# Fitting a minibinder around a leucine on a DUF72 protein

A leucine on a loop of the target, a DUF72 domain-containing protein from Gammaproteobacteria, is the meeting point for three helices of a 64-residue minibinder. All structures and binding outcomes here are computed, and none has been measured at the bench.

Target sequence: MHIGCLGWGSLIWKPGELSIAGEWHADGPVVPIEFSRVADGKELATAICLSALPVPVLWARLAAQSLQQACAELHVREAIAQGRQDGIGTLLVHDDDGVDELNRWALERGFDALIWTALPPRYLNVENRVPTAAQAISYLKTLTGGDRAHAKSYIQQVPEQIATRYRTAFSERLEW

Starting binder: LSEEYLSDVFSAFWRHIVERYGPNATMDLRDRDKLFAALEKFLKENYGGRWREIFAALEKSIRQ

A model of the two together, with the target as the first chain:
């Protein structure tokens, strides 16, 4: 079984328990991504954000031999709580080309399935709450010491093709 | 309509989508036509006579 992973955040430079076969590729499908999730480590992480501009994301092949194994590896890597059911997205690829653009993209690459992190935006400890650009900048300004260095490093390590509205604001307002 | 109010409305819409349709719904709604159709339905159901004003403001914000 050929399984791919879509990436727009730290999976790219820090895959951890998710076993990547080869490298990340920069010619992925377009997905609306924004720096919109305050993570447990205090960085402002990328997430699928329906109000954001679509950007070309990255992709990689996985070493896992089954969708179940791929999901288990990503679940551990993302430290998703055992009872949580919304943290991982999956697509089982169909050979019917009448399906959506993501299925067609995956089929053209010979994938049987795709996975991605589906952890939602989070702000003020509320899941599915989307911060505004101003709120995101205000949040980052509250960080000091190691937390600030970590959050800055996160944003700088996200590939430049993930060119979001908030990222432009970070460059202009914080010089990050 | 303030930016904070519109963000709160959109967050409520998002919560509704994830709770009703599951974790893959956000990837499926990356299609702008599907997104705005679902948003319109949600606003009509939950915001009464103000739904058109809210929809117009959110659509403008998203398309910028």
């Amino acid at each position: 079984m050929h399984i791919g992973c879509l990436g727009w955040g730290s999976l790219i430079w820090k895959p951890g328990e998710l076993s990547i076969a080869g490298e990340w590729h920069a010619d992925g499908p377009v997905v609306p991504i924004e720096f919109s999730r305050v993570a447990d480590g205090k960085e402002l992480a990328t997430a699928i954000c329906l109000s954001a501009l679509p950007v070309p994301v990255l992709w990689a092949r996985l070493a896992a031999q089954s969708l179940q194994q791929a999901c288990a590896e990503l679940h551990v890597r993302e430290a998703i709580a055992q009872g949580r059911q919304d943290g991982i997205g999956t697509l089982l690829v169909h050979d019917d080309d009448g399906v959506d653009e993501l299925n067609r993209w995956a089929l053209e690459r010979g994938f049987d399935a795709l996975i991605w992190t589906a952890l939602p935006p989070r702000y003020l400890n509320v899941e599915n709450r989307v911060p505004t650009a101003a709120q995101a900048i205000s949040y980052l300004k509250t960080l000091t010491g190691g937390d600030r260095a970590h959050a800055k490093s996160y944003i700088q390590q996200v590939p430049e093709q993930i060119a979001t509205r908030y990222r432009t604001a970070f460059s202009e307002r914080l010089e990050w | 309509l303030s930016e904070e109010y519109l963000s709160d409305v959109f967050s409520a819409f998002w919560r509704h989508i994830v709770e009703r349709y599951g974790p893959n719904a956000t990837m499926d709604l990356r299609d702008r036509d599907k997104l705005f159709a679902a948003l319109e339905k949600f606003l009509k159901e939950n915001y009464g006579g103000r739904w058109r004003e809210i929809f117009a403001a959110l659509e403008k914000s998203i398309r910028q």

That leucine is the target's Leu50. Each binder mutant is compared with the current lead, the best design so far, which at first is the starting sequence.

## The Leu50 loop and the start of helix 1

Q: Does changing arginine 32 to threonine cost the binder some of its grip?

A: Yes, its predicted grip loosens. Arg32, in helix 3, hydrogen-bonds to the backbone of target Leu50 and Ala52, whereas threonine makes no lasting contact. Binder Arg15 and Pro23 gain contacts with target Asn128 and Ile88, respectively. This mutant alone cannot show that the lost bonds cause the decline.

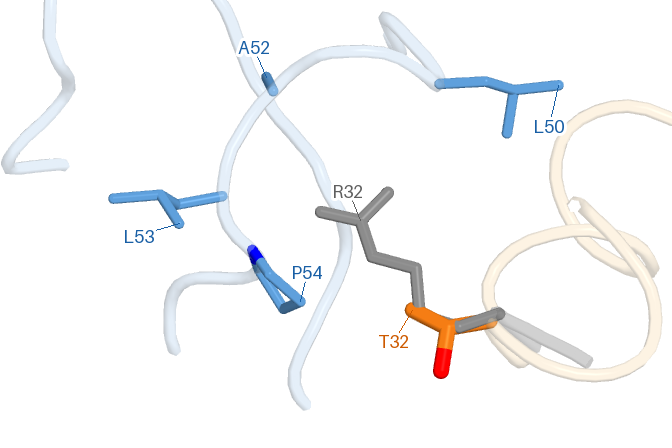
Arginine 32 (gray) to threonine (orange), with target Leu50, Ala52, Leu53 and Pro54 in blue. These views use one predicted model apiece and draw its polar contacts as dashes; the discussion ignores those that don't recur across predictions.

Q: Is aspartate 8 to tyrosine an upgrade or a downgrade?

A: A large downgrade in predicted binding. Asp8, in helix 1, only grazes target Arg129, and tyrosine finds no stable partner. Losing a negative charge near that arginine may matter, but the contacts do not explain so large a fall.

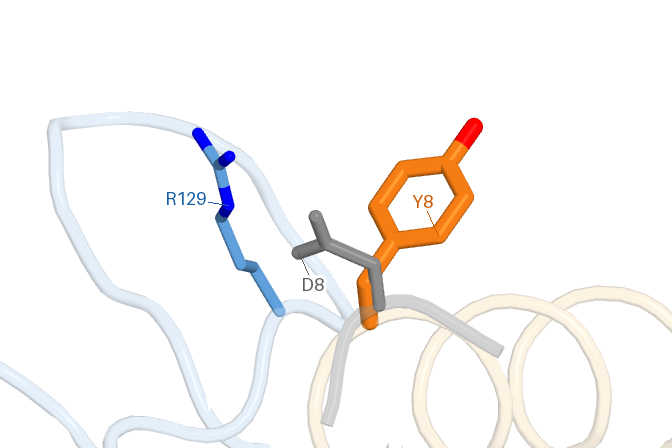
Aspartate 8 to tyrosine, with target Arg129.

Q: Does glutamate 4 to asparagine favor or disfavor binding?

A: It is predicted to do neither. In helix 1, a faint contact with target Gln135 becomes a hydrogen bond, and binder Trp14 gains another to target Asn128. Such bonds compete with water, which may be why they add little.

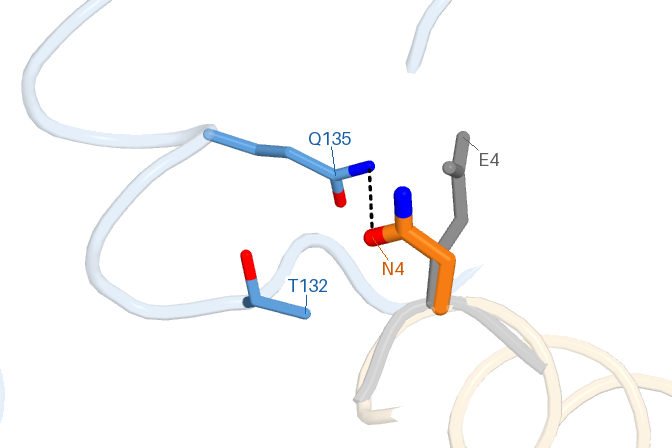
Glutamate 4 to asparagine, with target Thr132 and Gln135.

Q: Is it fair to claim that arginine 32 to lysine makes a better binder?

A: No, modelled binding is about equal. Lysine keeps the positive charge and the hydrogen bond to the backbone of target Leu50, so the lost bond to target Ala52 appears dispensable.

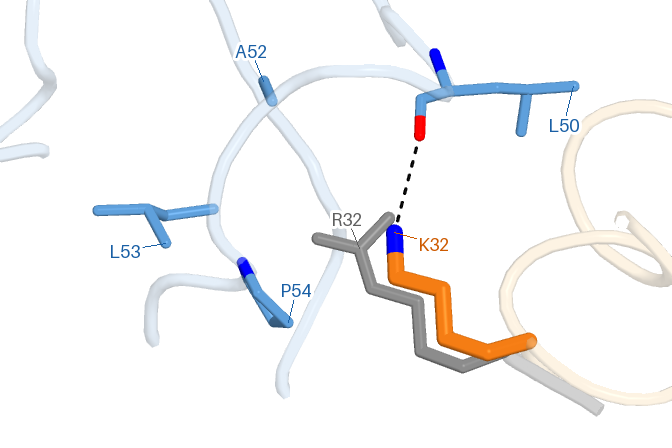
Arginine 32 to lysine, with target Leu50 and Ala52.

Q: How does leucine 35 to valine affect binding?

A: It erodes predicted binding. Both side chains rest against target Leu50 from helix 3, and binder Trp14 even gains a hydrogen bond to target Asn128. Valine is shorter, so it plausibly covers the target's leucine less snugly.

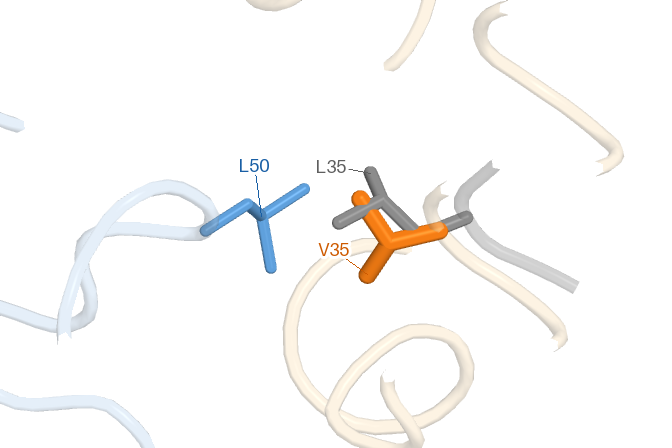
Leucine 35 to valine, with target Leu50.

## Helix 2 against the target

Q: Would leucine 29 to glutamate loosen the binder's hold?

A: Yes, the predicted hold is far weaker. Leu29 lies against target Leu50, while the mutant cannot be placed reliably on the target, leaving its contacts unknown. A likely cause is the cost of burying a charge against a hydrophobic side chain.

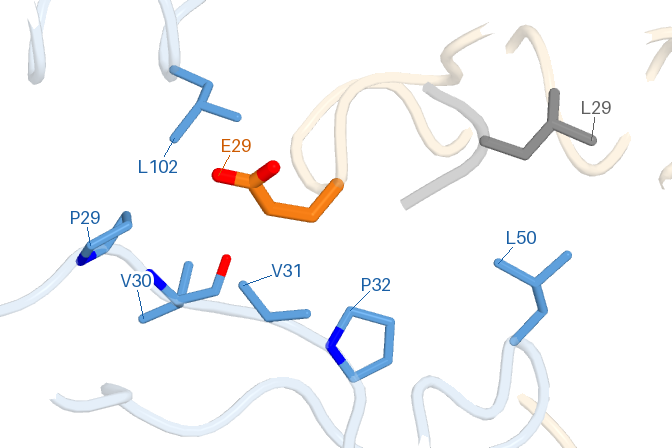
Leucine 29 to glutamate, overlaid on the earlier design's pose, with target Val31, Pro32, Leu50 and Leu102.

Q: Is threonine 26 to phenylalanine a step up or down?

A: A step down in computed binding. Threonine only brushes target Ile48 and Leu50. The ring packs against both, but binder Arg30 loses its salt bridge to target Asp100, suggesting that the added bulk disturbs how helix 2 sits.

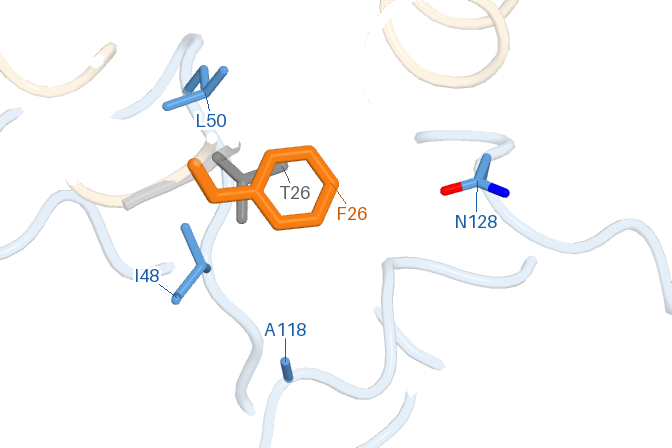
Threonine 26 to phenylalanine, with target Ile48 and Leu50.

## The binding face of helix 1

Q: Does phenylalanine 10 to isoleucine help or hinder binding?

A: It helps predicted binding, and the mutant becomes the current lead. Phenylalanine presses on target Leu50 and Ser51, while isoleucine lightly meets target Ser51 and Val130. Binder Arg30 gains contact with target Leu102, and binder Trp14 leaves target Val130. The smaller side chain may let the binder settle more comfortably.

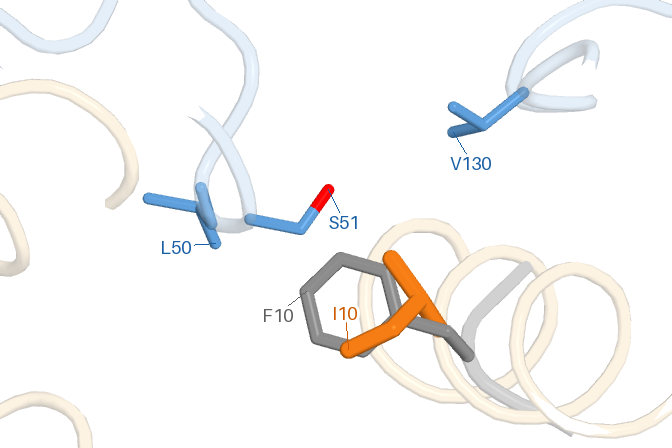
Phenylalanine 10 to isoleucine, with target Leu50, Ser51 and Val130.

Q: Serine 7 to phenylalanine improves on the current lead: agree or disagree?

A: Disagree; expected binding is about equal. A hydrogen bond to the backbone of target Val130 gives way to packing against target Val130, Pro131 and Thr132, apparently an even trade. Ser7 stays.

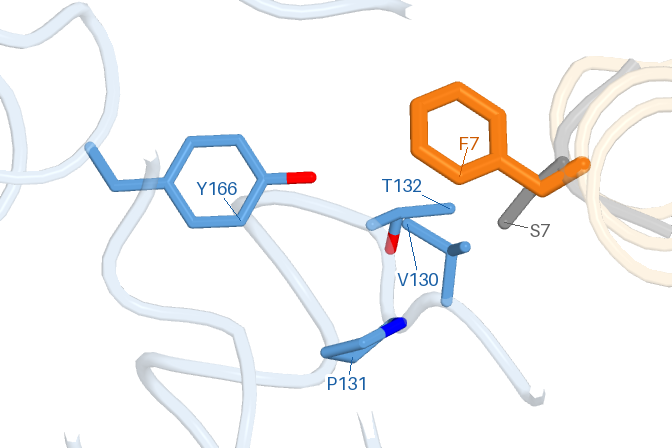
Serine 7 to phenylalanine, with target Val130, Pro131 and Thr132.

Q: What does tryptophan 14 to histidine do to binding?

A: It greatly boosts predicted binding, and His14 joins Ile10 in the current lead. Both rings touch target Cys49, Leu50, Pro121 and Asn128. Histidine gives up contact with target Ile48 and Pro120, and hydrogen-bonds to the Leu50 backbone in place of Asn128. Binder Asn24 and Thr26 now pack against target Trp116 and Ile48, respectively, so the smaller ring may let helix 2 seat more closely.

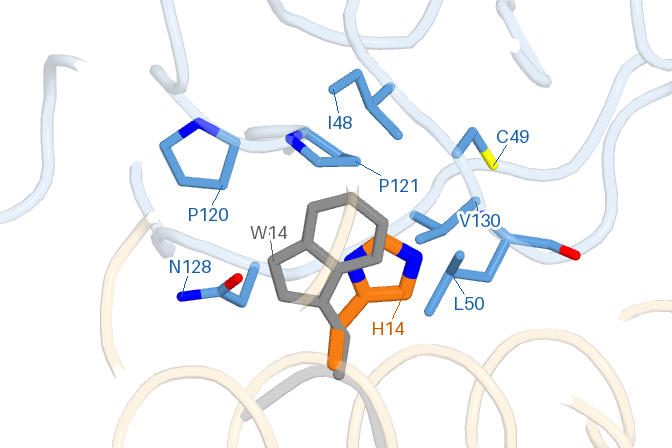
Tryptophan 14 to histidine, with target Cys49, Leu50, Pro121 and Asn128.

## Helix 4 and the turn from helix 1 to helix 2

Q: With serine 61 changed to lysine, does the binder lose grip?

A: No, its modelled grip stays about the same. This helix 4 residue hydrogen-bonds to target Arg165 through its own backbone, which either amino acid can supply.

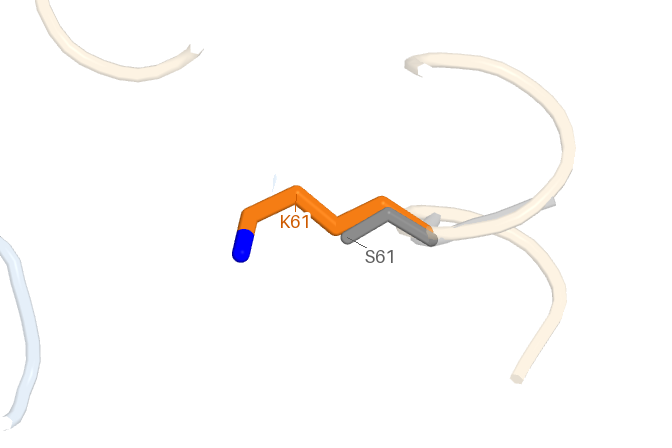
Serine 61 to lysine, with no target residue near enough to draw.

Q: Does arginine 15 to glycine count as an upgrade or a downgrade?

A: Neither; the prediction is a sideways move. Packing against target Asn128 fades to a light touch, suggesting that this helix 1 side chain contributes little.

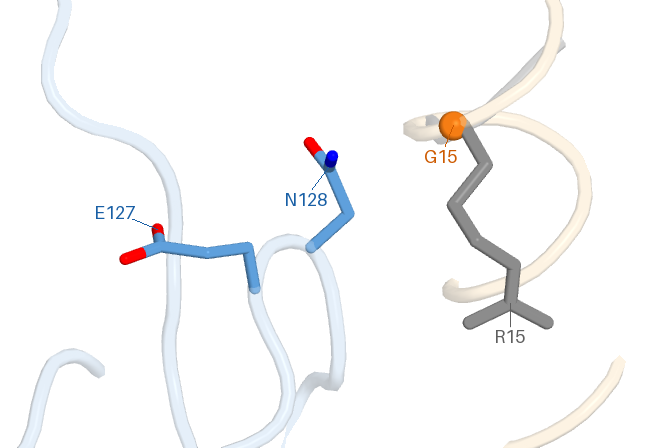
Arginine 15 to glycine, with target Glu127 and Asn128.

Q: Is proline 23 to glycine favorable or unfavorable for binding?

A: Neither, as computed. The loop proline leans on target Asp86, which glycine scarcely reaches. Binder Val18 picks up that contact and Asn24 shifts from target Trp116 to Gly89, while binder Arg15 and Thr26 lose their packing. Gains and losses may cancel.

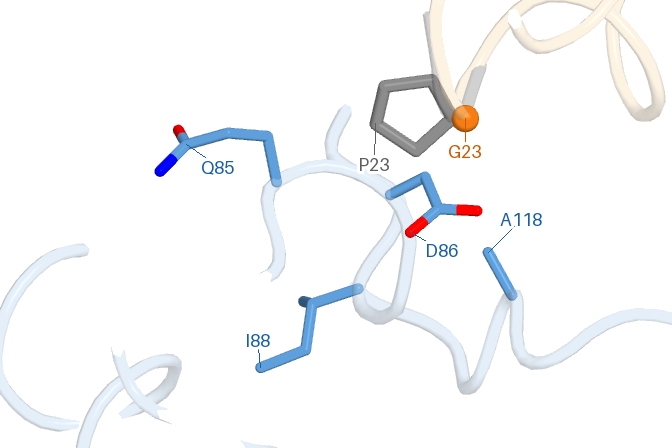
Proline 23 to glycine, with target Asp86 and Ala118.

Q: Can proline 23 to threonine be said to give a better binder?

A: No, predicted binding is about level. Threonine keeps the packing against target Asp86 and adds a hydrogen bond to its backbone. Perhaps offsetting this, binder Asn24 loses target Trp116, and binder Thr26 and Met27 lose target Ile48.

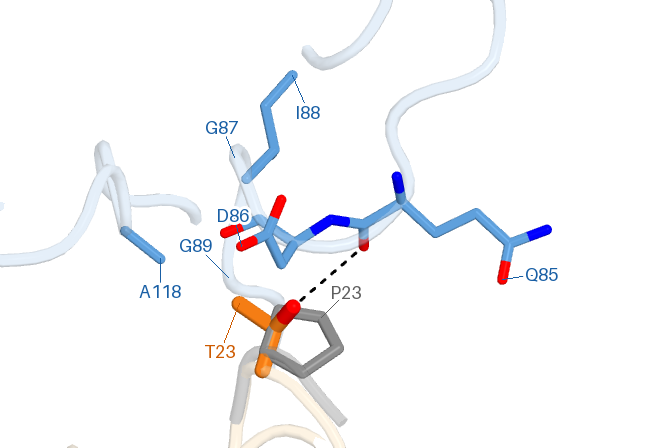
Proline 23 to threonine, with target Gln85, Asp86 and Ile88.

## Around the target's Ile48 and Leu50

Q: How does binding respond to changing histidine 14 to tyrosine?

A: It weakens in the prediction. The hydrogen bond moves from the backbone of target Leu50 to that of Ile48, and the ring trades target Cys49 for Pro120. Binder Asn24, Thr26 and Met27 all lose some packing. Like tryptophan, tyrosine may be too bulky here.

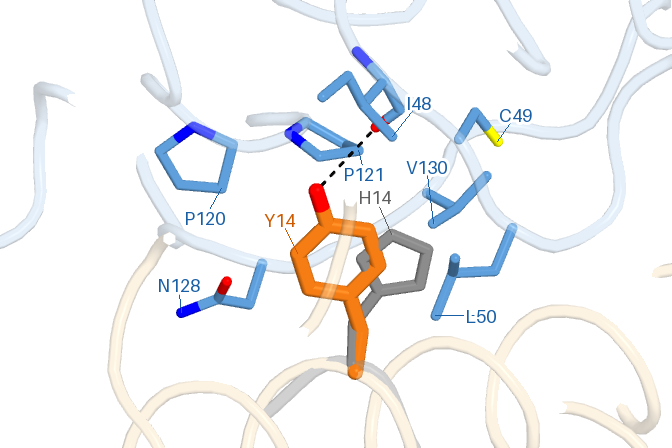
Histidine 14 to tyrosine, with target Ile48, Leu50, Pro120 and Pro121.

Q: Would the grip slacken with arginine 32 changed to aspartate?

A: No, the expected grip is about unchanged. In the current lead, Arg32 bonds to the backbone of target Ala52 and touches target Pro54, while aspartate holds no steady contact. Threonine also loses its contacts yet fares worse in the starting design, so either the surrounding changes matter or lost contacts do not explain that result.

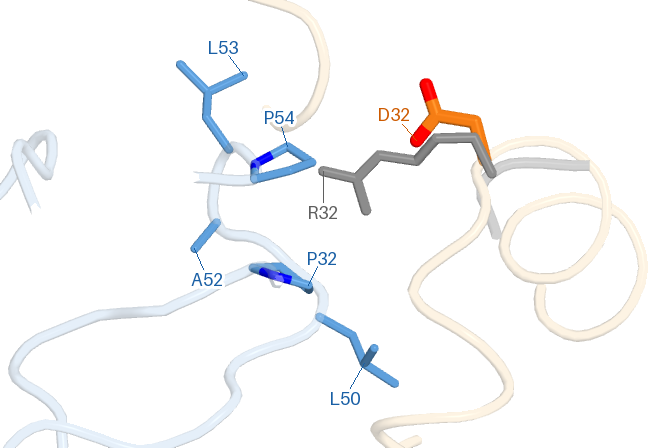
Arginine 32 to aspartate, with target Ala52 and Pro54.

Q: Is methionine 27 to leucine a gain or a loss for binding?

A: Neither, by prediction. From helix 2, leucine reaches the same hydrophobic patch of target Val31, Ile48, Leu102 and Trp116, which seems sufficient. It misses target Trp8, and binder Arg30 parts from target Pro32.

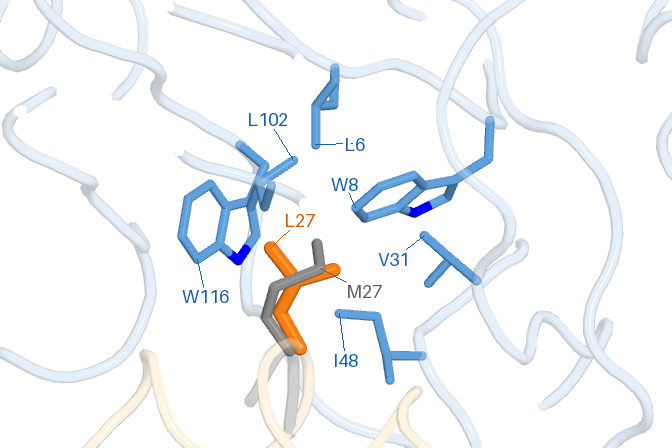
Methionine 27 to leucine, with target Trp8, Val31, Ile48, Leu102 and Trp116.

Q: Does histidine 14 to methionine work for or against binding?

A: It is predicted to do neither, so His14 stays. Methionine keeps the contacts with target Cys49, Leu50 and Pro121, but loses target Asn128 and the hydrogen bond. This suggests that size and fit matter more here than that bond.

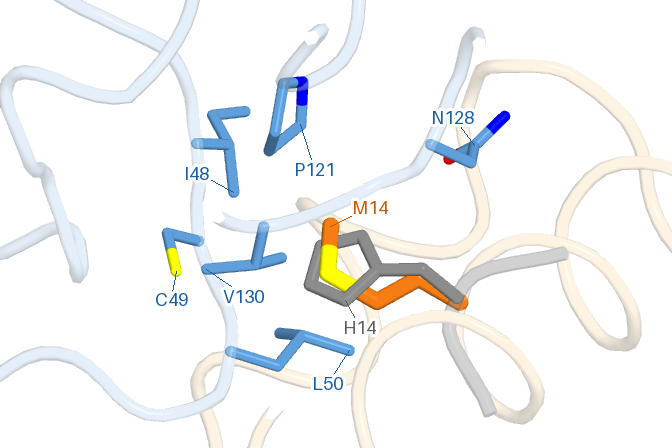
Histidine 14 to methionine, with target Cys49, Leu50 and Pro121.

## The whole interface

The best design carries two changes, phenylalanine 10 to isoleucine and tryptophan 14 to histidine. It is predicted to bind far better than the start, with a confidently modelled interface.

Final binder: LSEEYLSDVISAFHRHIVERYGPNATMDLRDRDKLFAALEKFLKENYGGRWREIFAALEKSIRQ

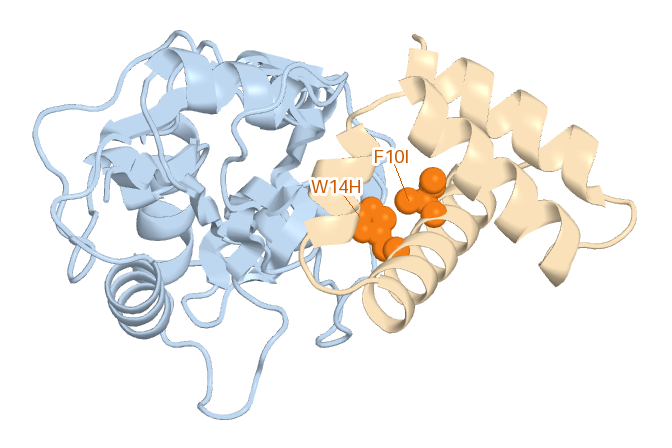
The final complex, with the target pale blue, the binder pale orange, and binder Ile10 and His14 as orange spheres.

The predictions favor a close but uncrowded fit around the target's Leu50 loop. On the binder, that means leucines at 29 and 35, isoleucine over phenylalanine at 10, and histidine or methionine at 14. Methionine or leucine at 27 suits the neighboring hydrophobic patch.

Binder Ser11 and Asn24 hydrogen-bond to the target backbone, and binder Arg30 pairs with target Asp100, though no mutant tests these directly. Binder positions 4, 7, 15, 23 and 61 tolerate the changes tried, and extra hydrogen bonds at 4 and 23 bring no predicted gain.

The predictions argue against glutamate at binder position 29 and tyrosine at 8 most strongly. They also disfavor tryptophan or tyrosine at 14, phenylalanine at 26, threonine at 32 and the shorter valine at 35.